The binder covers a stretch of strands and neighbouring loops on its target, a carboxypeptidase regulatory-like domain-containing protein from Dyadobacter sp. CECT 9275. This surface mixes hydrophobic side chains with small polar and charged ones.

Target sequence: MLKILRLTPAFVGLSCGKDFPDAPTIVTGEVIDEAGAPVSGVLFILLGTKNSGLGSVSIFKETDESGINGKFHIEKVIPNDSKTTELLPADNEFYTFGLTHNIFLKKGDQYIILGNSIPIVPDKYGMTLIYRFKVVKK

The starting binder is a nanobody, numbered sequentially rather than by an antibody scheme: QVQLVESGGGLVQSGDSLRLSCTASGRNFILYDLGWYRQAPGKRRELVADIETNGNTIYADSVKGRFTISRDNTKDTVYLQMNSLKPEDTAVYYCNAFNKARRSAYWGKGTQVTVSS

Co-folded model of the target and the binder:
């Protein structure tokens, strides 16, 4: 009786690369101060990386600044070779987070201090992601 | 903490070349990723090219093969060589310096590039 070799069909379906949505990931939201008024001039960076040898390299960097209405908007079709995607509120000549100001991300009913960037997991690619931030002078 | 001054913009004809320069003043130029962004009337500012501290480069699809970013750390200067210019390249071009470790970005005041048909 011949023993049937069990092969997992890993060669085609599992490793051909990721098929992220062709639709853009939309990252948008608002920035307010402690009084609830809009905060302008906060720089947001949507940064993507891929594997390169033993490390990683950046492959996209999309930016927007919060406007006079406190709103920002970034769109990006995430490349299939993206390993990581993150939203980063960046320091500039107006805001140095951790020194001149603190920035908070709304989670549920509370604003929680943001010490790091916000990862965007692949399950969220192709979706509209709405963030609410509060910026407070120190 | 870093000031950026762009130069080299102007009015040119379709098919011409221009070279933009951006000179930084301030400390630790070598710690910054350097980039060129552009903003056409009625559009958001978009990345044109970026060169990281390790030499890695990113180009917008619309400029690949035509534009080349480079940096000279001995002169604290980043360059954008723009070849085969098209009317669609008309914009204000901004220099950007980004320190990943500090999560800080600084912008120049921009230089106008106008490409006539």
């Amino acid at each position: 009786m011949l023993k049937i070799l069990r092969l997992t069909p890993a060669f085609v379906g599992l490793s051909c690369g990721k098929d992220f949505p062709d639709a853009p990931t939309i990252v948008t939201g608002e920035v307010i101060d402690e009084a609830g008024a809009p905060v302008s001039g906060v720089l947001f960076i949507l940064l993507g990386t891929k594997n390169s040898g033993l490390g990683s390299v950046s492959i996209f960097k999309e930016t927007d600044e919060s406007g006079i209405n406190g709103k920002f908007h970034i769109e990006k079709v995430i490349p299939n070779d993206s390993k990581t995607t993150e939203l980063l509120p960046a320091d500039n000549e107006f805001y140095t987070f951790g020194l001149t100001h603190n920035i908070f991300l709304k989670k549920g009913d509370q604003y929680i201090i943001l010490g790091n960037s916000i990862p965007i997991v692949p399950d969220k690619y192709g979706m509209t992601l709405i963030y609410r931030f509060k910026v407070v002078k120190k | 903490q870093v000031q950026l001054v762009e130069s080299g913009g102007g009015l040119v004809q379709s098919g011409d070349s221009l070279r933009l320069s951006c000179t930084a003043s301030g400390r630790n130029f070598i710690l910054y990723d350097l980039g060129w962004y552009r903003q056409a009337p009625g559009k958001r500012r978009e990345l044109v090219a970026d060169i990281e501290t390790n030499g890695n480069t990113i180009y917008a699809d619309s400029v690949k093969g035509r534009f080349t970013i480079s940096r000279d750390n001995t002169k604290d200067t980043v360059y954008l060589q723009m070849n085969s210019l098209k009317p669609e390249d008309t914009a204000v071009y901004y220099c950007n310096a980004f320190n990943k470790a500090r999560r800080s970005a600084y912008w120049g005041k921009g230089t106008q590039v106008t490409v006539s048909s």

All structures and binding effects here are computed, and none comes from an experiment. Each design is compared with its parent, the best design so far. Substituted residues belong to the binder, and the residues they contact belong to the target.

What happens with isoleucine in place of Arg102 and threonine in place of Ser104? In CDR3, Arg102 grazes Asp91, Thr96 and Leu99, while Ser104 rests against Asp91. The pair is disfavored by the calculation. Thr104 keeps its contact, and Ile102 only brushes Asp91. Removing a positive charge near that aspartate may be the cost, though neither substitution is tested alone.

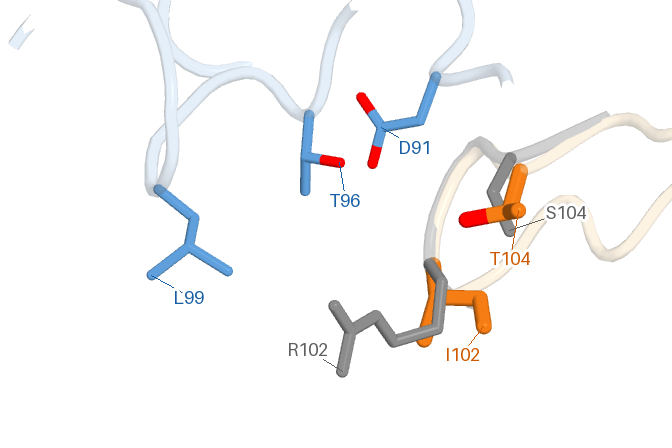
Isoleucine at 102 and threonine at 104 near the target's Asp91, Thr96 and Leu99, with old side chains gray, new ones orange and target residues blue. Each close-up shows one of several predicted models, with close polar atoms joined by dashes; the description keeps to bonds found in a majority of the models.

How does tryptophan fare in place of Ala105? This CDR3 alanine makes a backbone-to-backbone hydrogen bond with Asp91. Predicted affinity rises sharply, and the design becomes the parent. Trp105 keeps that bond and lies against Leu43, Ile45 and Thr63, while the binder's Trp107 gains a hydrogen bond to Glu65. The broad ring probably buries a hydrophobic patch that a methyl group cannot reach.

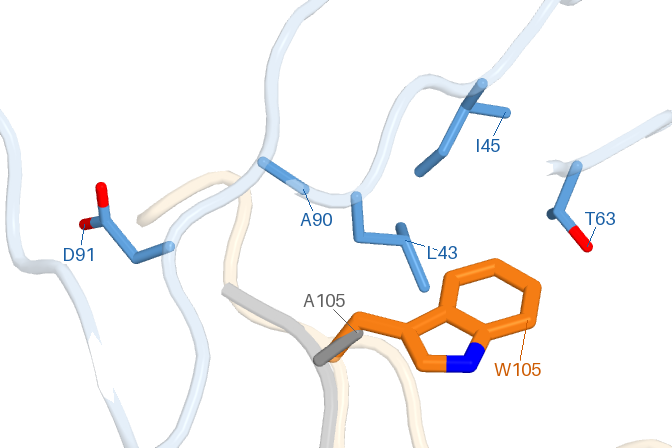
Tryptophan in place of Ala105, with the target's Leu43, Ile45, Thr63 and Asp91.

What about arginine in place of Ile30 and glutamine in place of Glu52? Ile30, in CDR1, has no lasting target contact. Glu52, in CDR2, hydrogen-bonds to Ser58 and forms a salt bridge with Lys61. The result is a predicted gain, and both substitutions are carried forward. Arg30 also stays clear of the target, while Gln52 lies against Ser58 and bonds to its backbone. The binder's Phe98 adds contact with Lys61 and Leu88. A neutral amide may suit this strand edge, with the binder's Asp33 and Asp50 already pairing with Lys61, but Arg30 could also contribute.

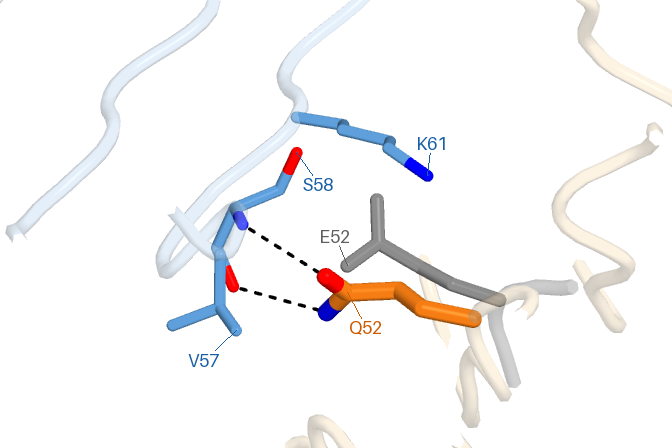
Glutamine in place of Glu52, with the target's Val57, Ser58 and Lys61.

What follows from aspartate in place of Gln52 and phenylalanine in place of Lys100? Gln52 holds the Ser58 backbone, and Lys100, in CDR3, lies on Leu47 and forms a salt bridge with Glu86. The calculation strongly disfavors this design. Asp52 merely grazes Val57, Phe100 keeps Leu47 but cannot pair with Glu86, and the binder's framework residue Tyr37 loses its hydrogen bond to the Lys61 backbone. The missing polar links probably add up.

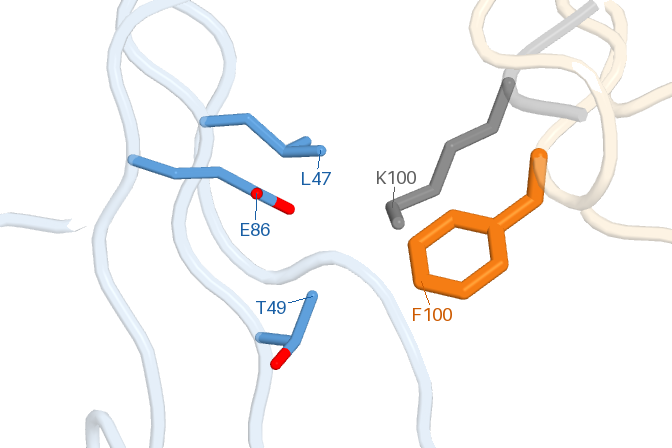
Phenylalanine in place of Lys100, with the target's Leu47, Thr49 and Glu86.

How does the complex respond to tyrosine in place of Ser104? In this parent, the serine only skims Asp91. A large loss is predicted. Tyr104 finds no stable partner and the binder shifts. Some new contacts form, but its Tyr37, Arg44 and Phe98 lose their holds on Lys61, His73 and Ile45, respectively. The loop may accommodate a bulky ring poorly here, although the contacts do not show why.

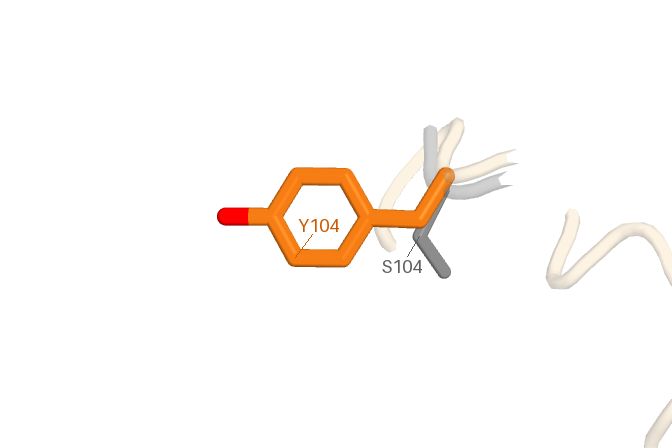
Tyrosine in place of Ser104, with the old binder laid onto the new pose and no target residue close enough to draw.

What comes of leucine in place of Lys100 and asparagine in place of Arg103? Lys100 meets Leu47 and Glu86. Arg103, also in CDR3, lies against Leu88 and hydrogen-bonds to Asn116 and the backbones of Asp91 and Gly115. Predicted affinity falls steeply. The binder has no reliable placement, so new contacts cannot be assigned. Removing two long, positive side chains may be responsible.

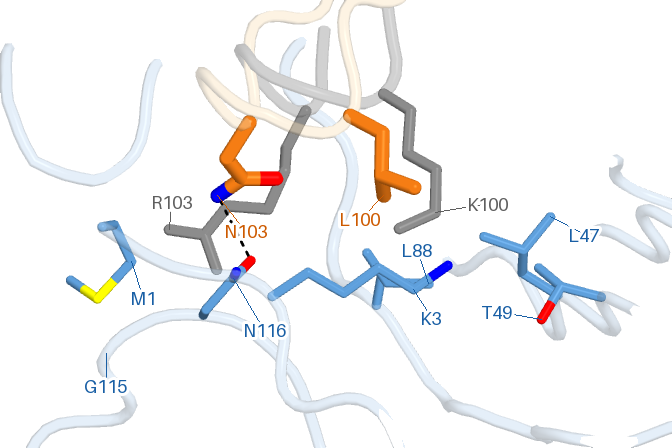
Leucine at 100 and asparagine at 103, with the target's Leu47, Leu88, Gly115 and Asn116.

What is the effect of valine in place of Ile58 and tyrosine in place of Phe98? The CDR2 isoleucine covers Ser58 and Ile59, and the CDR3 phenylalanine sits against Ile45, Lys61 and Leu88. Together they are predicted to destabilize the complex greatly. In a shifted pose, Val58 keeps both partners and adds Phe60, but Tyr98 retains only a glancing touch on Leu88. Its hydroxyl may fit poorly among these nonpolar groups, though the valine cannot be ruled out.

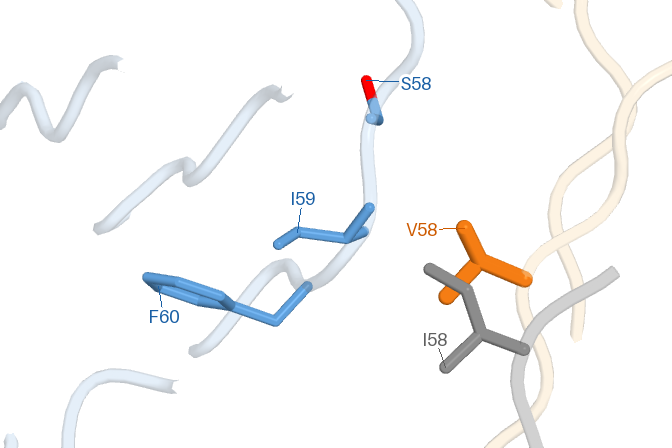
Valine in place of Ile58, with the target's Ser58, Ile59 and Phe60.

Where do tryptophan in place of Asp33 and leucine in place of Trp105 lead? Asp33, in CDR1, forms a salt bridge with Lys61, and Trp105 spans Leu43, Ile45 and Thr63. The outcome is a large predicted loss. Trp33 touches Ser58 but gives up the salt bridge, while Leu105 keeps Leu43 and Ile45 but misses Thr63. Both the lost charge pair and the reduced coverage are plausible causes.

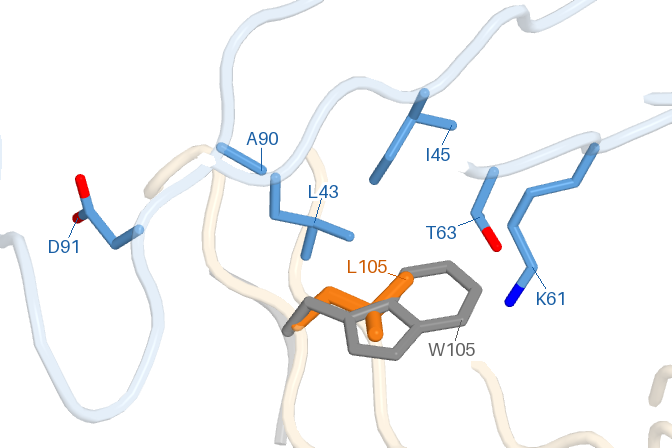
Leucine in place of Trp105, with the target's Leu43, Ile45, Lys61 and Thr63.

What does arginine do in place of Lys100? The lysine contacts Leu47 and pairs with Glu86. Predicted affinity is essentially unchanged, and the parent stays. Arg100 hydrogen-bonds to Ser56 and Ser58 instead, apparently an even trade.

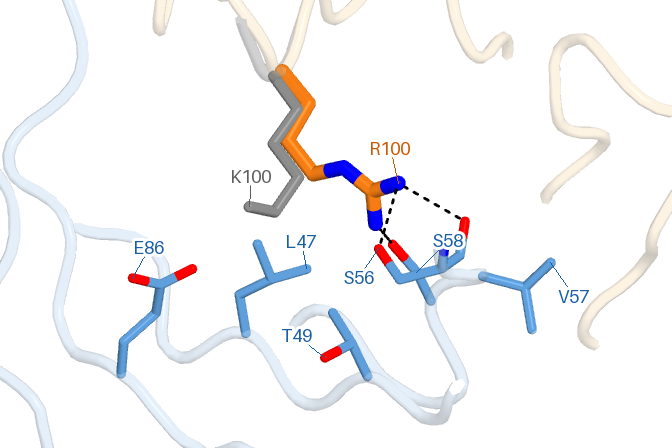
Arginine in place of Lys100, with the target's Leu47, Ser56, Ser58 and Glu86.

How does phenylalanine compare in place of Arg103? The arginine combines contact on Leu88 with hydrogen bonds to Asp91, Gly115 and Asn116. This substitution is predicted to destabilize the complex. Phe103 rests on Leu88 and Asn116, but all three bonds disappear and the binder shifts. Packing alone seems insufficient at this position.

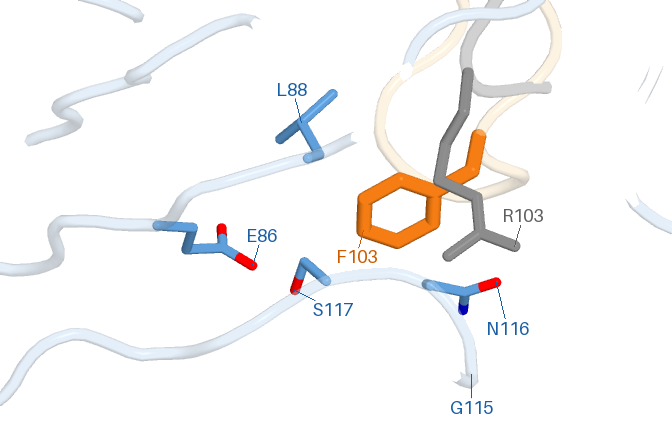
Phenylalanine in place of Arg103, with the target's Leu88, Gly115 and Asn116.

What results from serine in place of Gln52 and arginine in place of Trp105? The glutamine bonds to the Ser58 backbone, and the tryptophan covers Leu43, Ile45 and Thr63. The pair is heavily disfavored by the calculation. Ser52 scarcely reaches Val57. In a displaced pose, Arg105 contacts Pro89 and Ala90 and forms a salt bridge with Asp91. That bridge apparently cannot make up for leaving both the hydrophobic patch and Ser58.

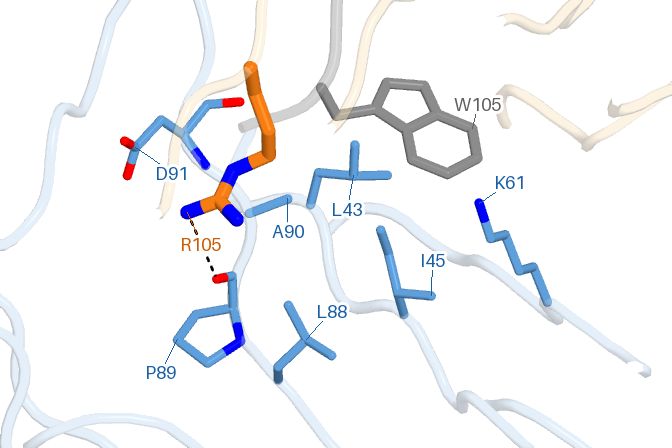
Arginine in place of Trp105, with the target's Leu43, Ile45, Pro89, Ala90 and Asp91.

What does aspartate in place of Gln52 do alone? The glutamine lies against Ser58 and bonds to its backbone. Predicted affinity falls. Asp52 only brushes Val57, probably because it is too short and cannot donate a hydrogen bond. The drop is smaller than when Phe100 accompanies it, suggesting that the phenylalanine carries a separate cost.

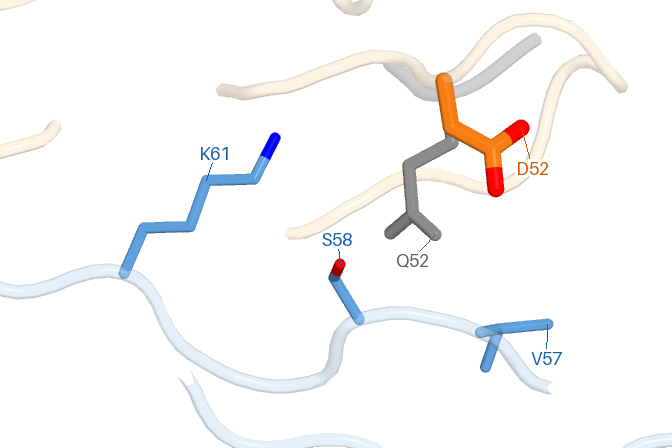
Aspartate in place of Gln52, with the target's Val57, Ser58 and Lys61.

How does the binder fare with glutamate in place of Gln52 and alanine in place of Trp105? These restore the starting residues where the parent touches Ser58 and the Leu43, Ile45 and Thr63 patch. The predicted loss is large. Glu52 still hydrogen-bonds to Ser58, but Ala105 keeps only the Asp91 backbone bond, and the binder's Trp107 lets go of Glu65. Given tryptophan's earlier effect alone, its removal probably explains much of the drop.

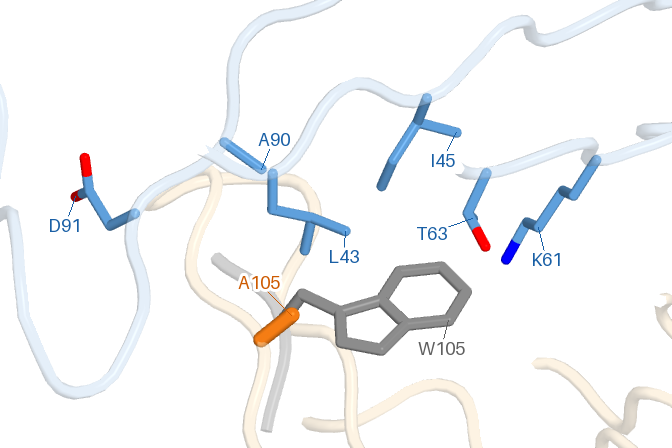
Alanine in place of Trp105, with the target's Leu43, Ile45, Thr63 and Asp91.

What happens with glutamate in place of Asp50 and threonine in place of Ile58? In CDR2, Asp50 presses against Lys61 and forms a salt bridge with it, while Ile58 covers Ser58 and Ile59. The design is predicted to destabilize the complex severely. Glu50 keeps the bridge without the close packing, and Thr58 makes no lasting contact. Side-chain length at 50 and hydrophobic character at 58 may both matter.

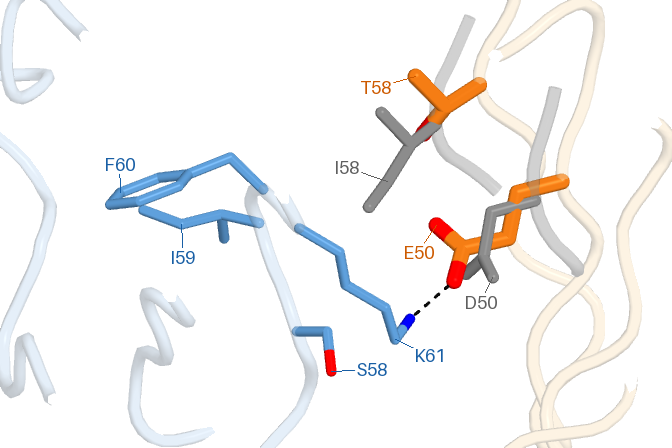
Glutamate at 50 and threonine at 58, with the target's Ser58, Ile59, Phe60 and Lys61.

What about proline in place of Asn56 and arginine in place of Lys100? Asn56, in CDR2, leans on Val57, and Lys100 meets Leu47 and Glu86. The calculation favors this pair, and both are kept. Pro56 stays against Val57, while Arg100 hydrogen-bonds to Ser56. Since arginine alone makes little difference, proline is the likelier source, acting alone or with it. It may stiffen the loop, but the contacts do not explain the gain.

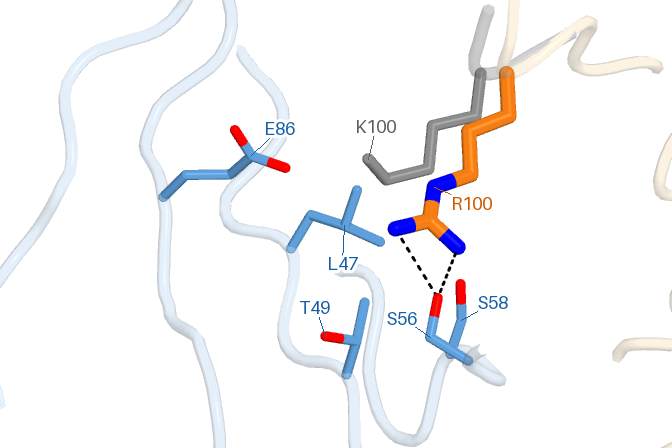
Arginine in place of Lys100, with the target's Leu47, Ser56, Ser58 and Glu86.

This design, carrying Arg30, Gln52, Pro56, Arg100 and Trp105, is the best overall. It has a confidently modelled interface and is predicted to bind far more strongly than the start.

Final sequence: QVQLVESGGGLVQSGDSLRLSCTASGRNFRLYDLGWYRQAPGKRRELVADIQTNGPTIYADSVKGRFTISRDNTKDTVYLQMNSLKPEDTAVYYCNAFNRARRSWYWGKGTQVTVSS

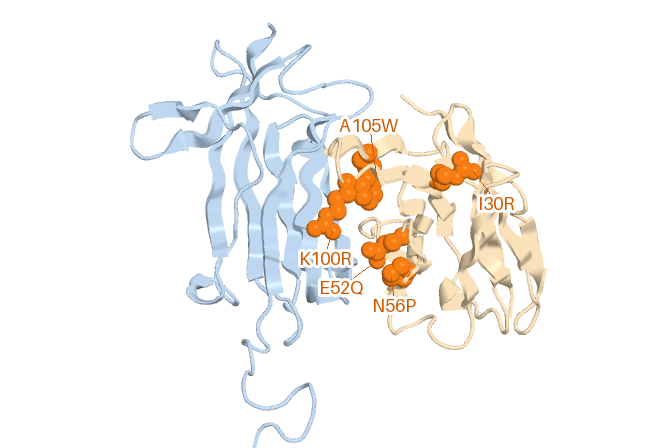
The final complex, with the target pale blue, the binder pale orange and side chains that differ from the start as orange spheres.

Against this target, the predictions most clearly favor tryptophan at binder position 105, covering Leu43, Ile45 and Thr63 while its backbone bonds to Asp91. They also favor glutamine at 52 to reach the Ser58 backbone, arginine at 103 for packing and hydrogen bonds, and a small residue at 104. Lysine and arginine serve about equally at 100. Paired substitutions give less certain support for proline at 56, isoleucine at 58, phenylalanine at 98, arginine at 102 and aspartates at 33 and 50 around the target's Lys61.

The predictions argue against aspartate at 52, aromatic rings at 103 or 104, and designs that strip the positive charge from 100 or leave the target's hydrophobic patch uncovered.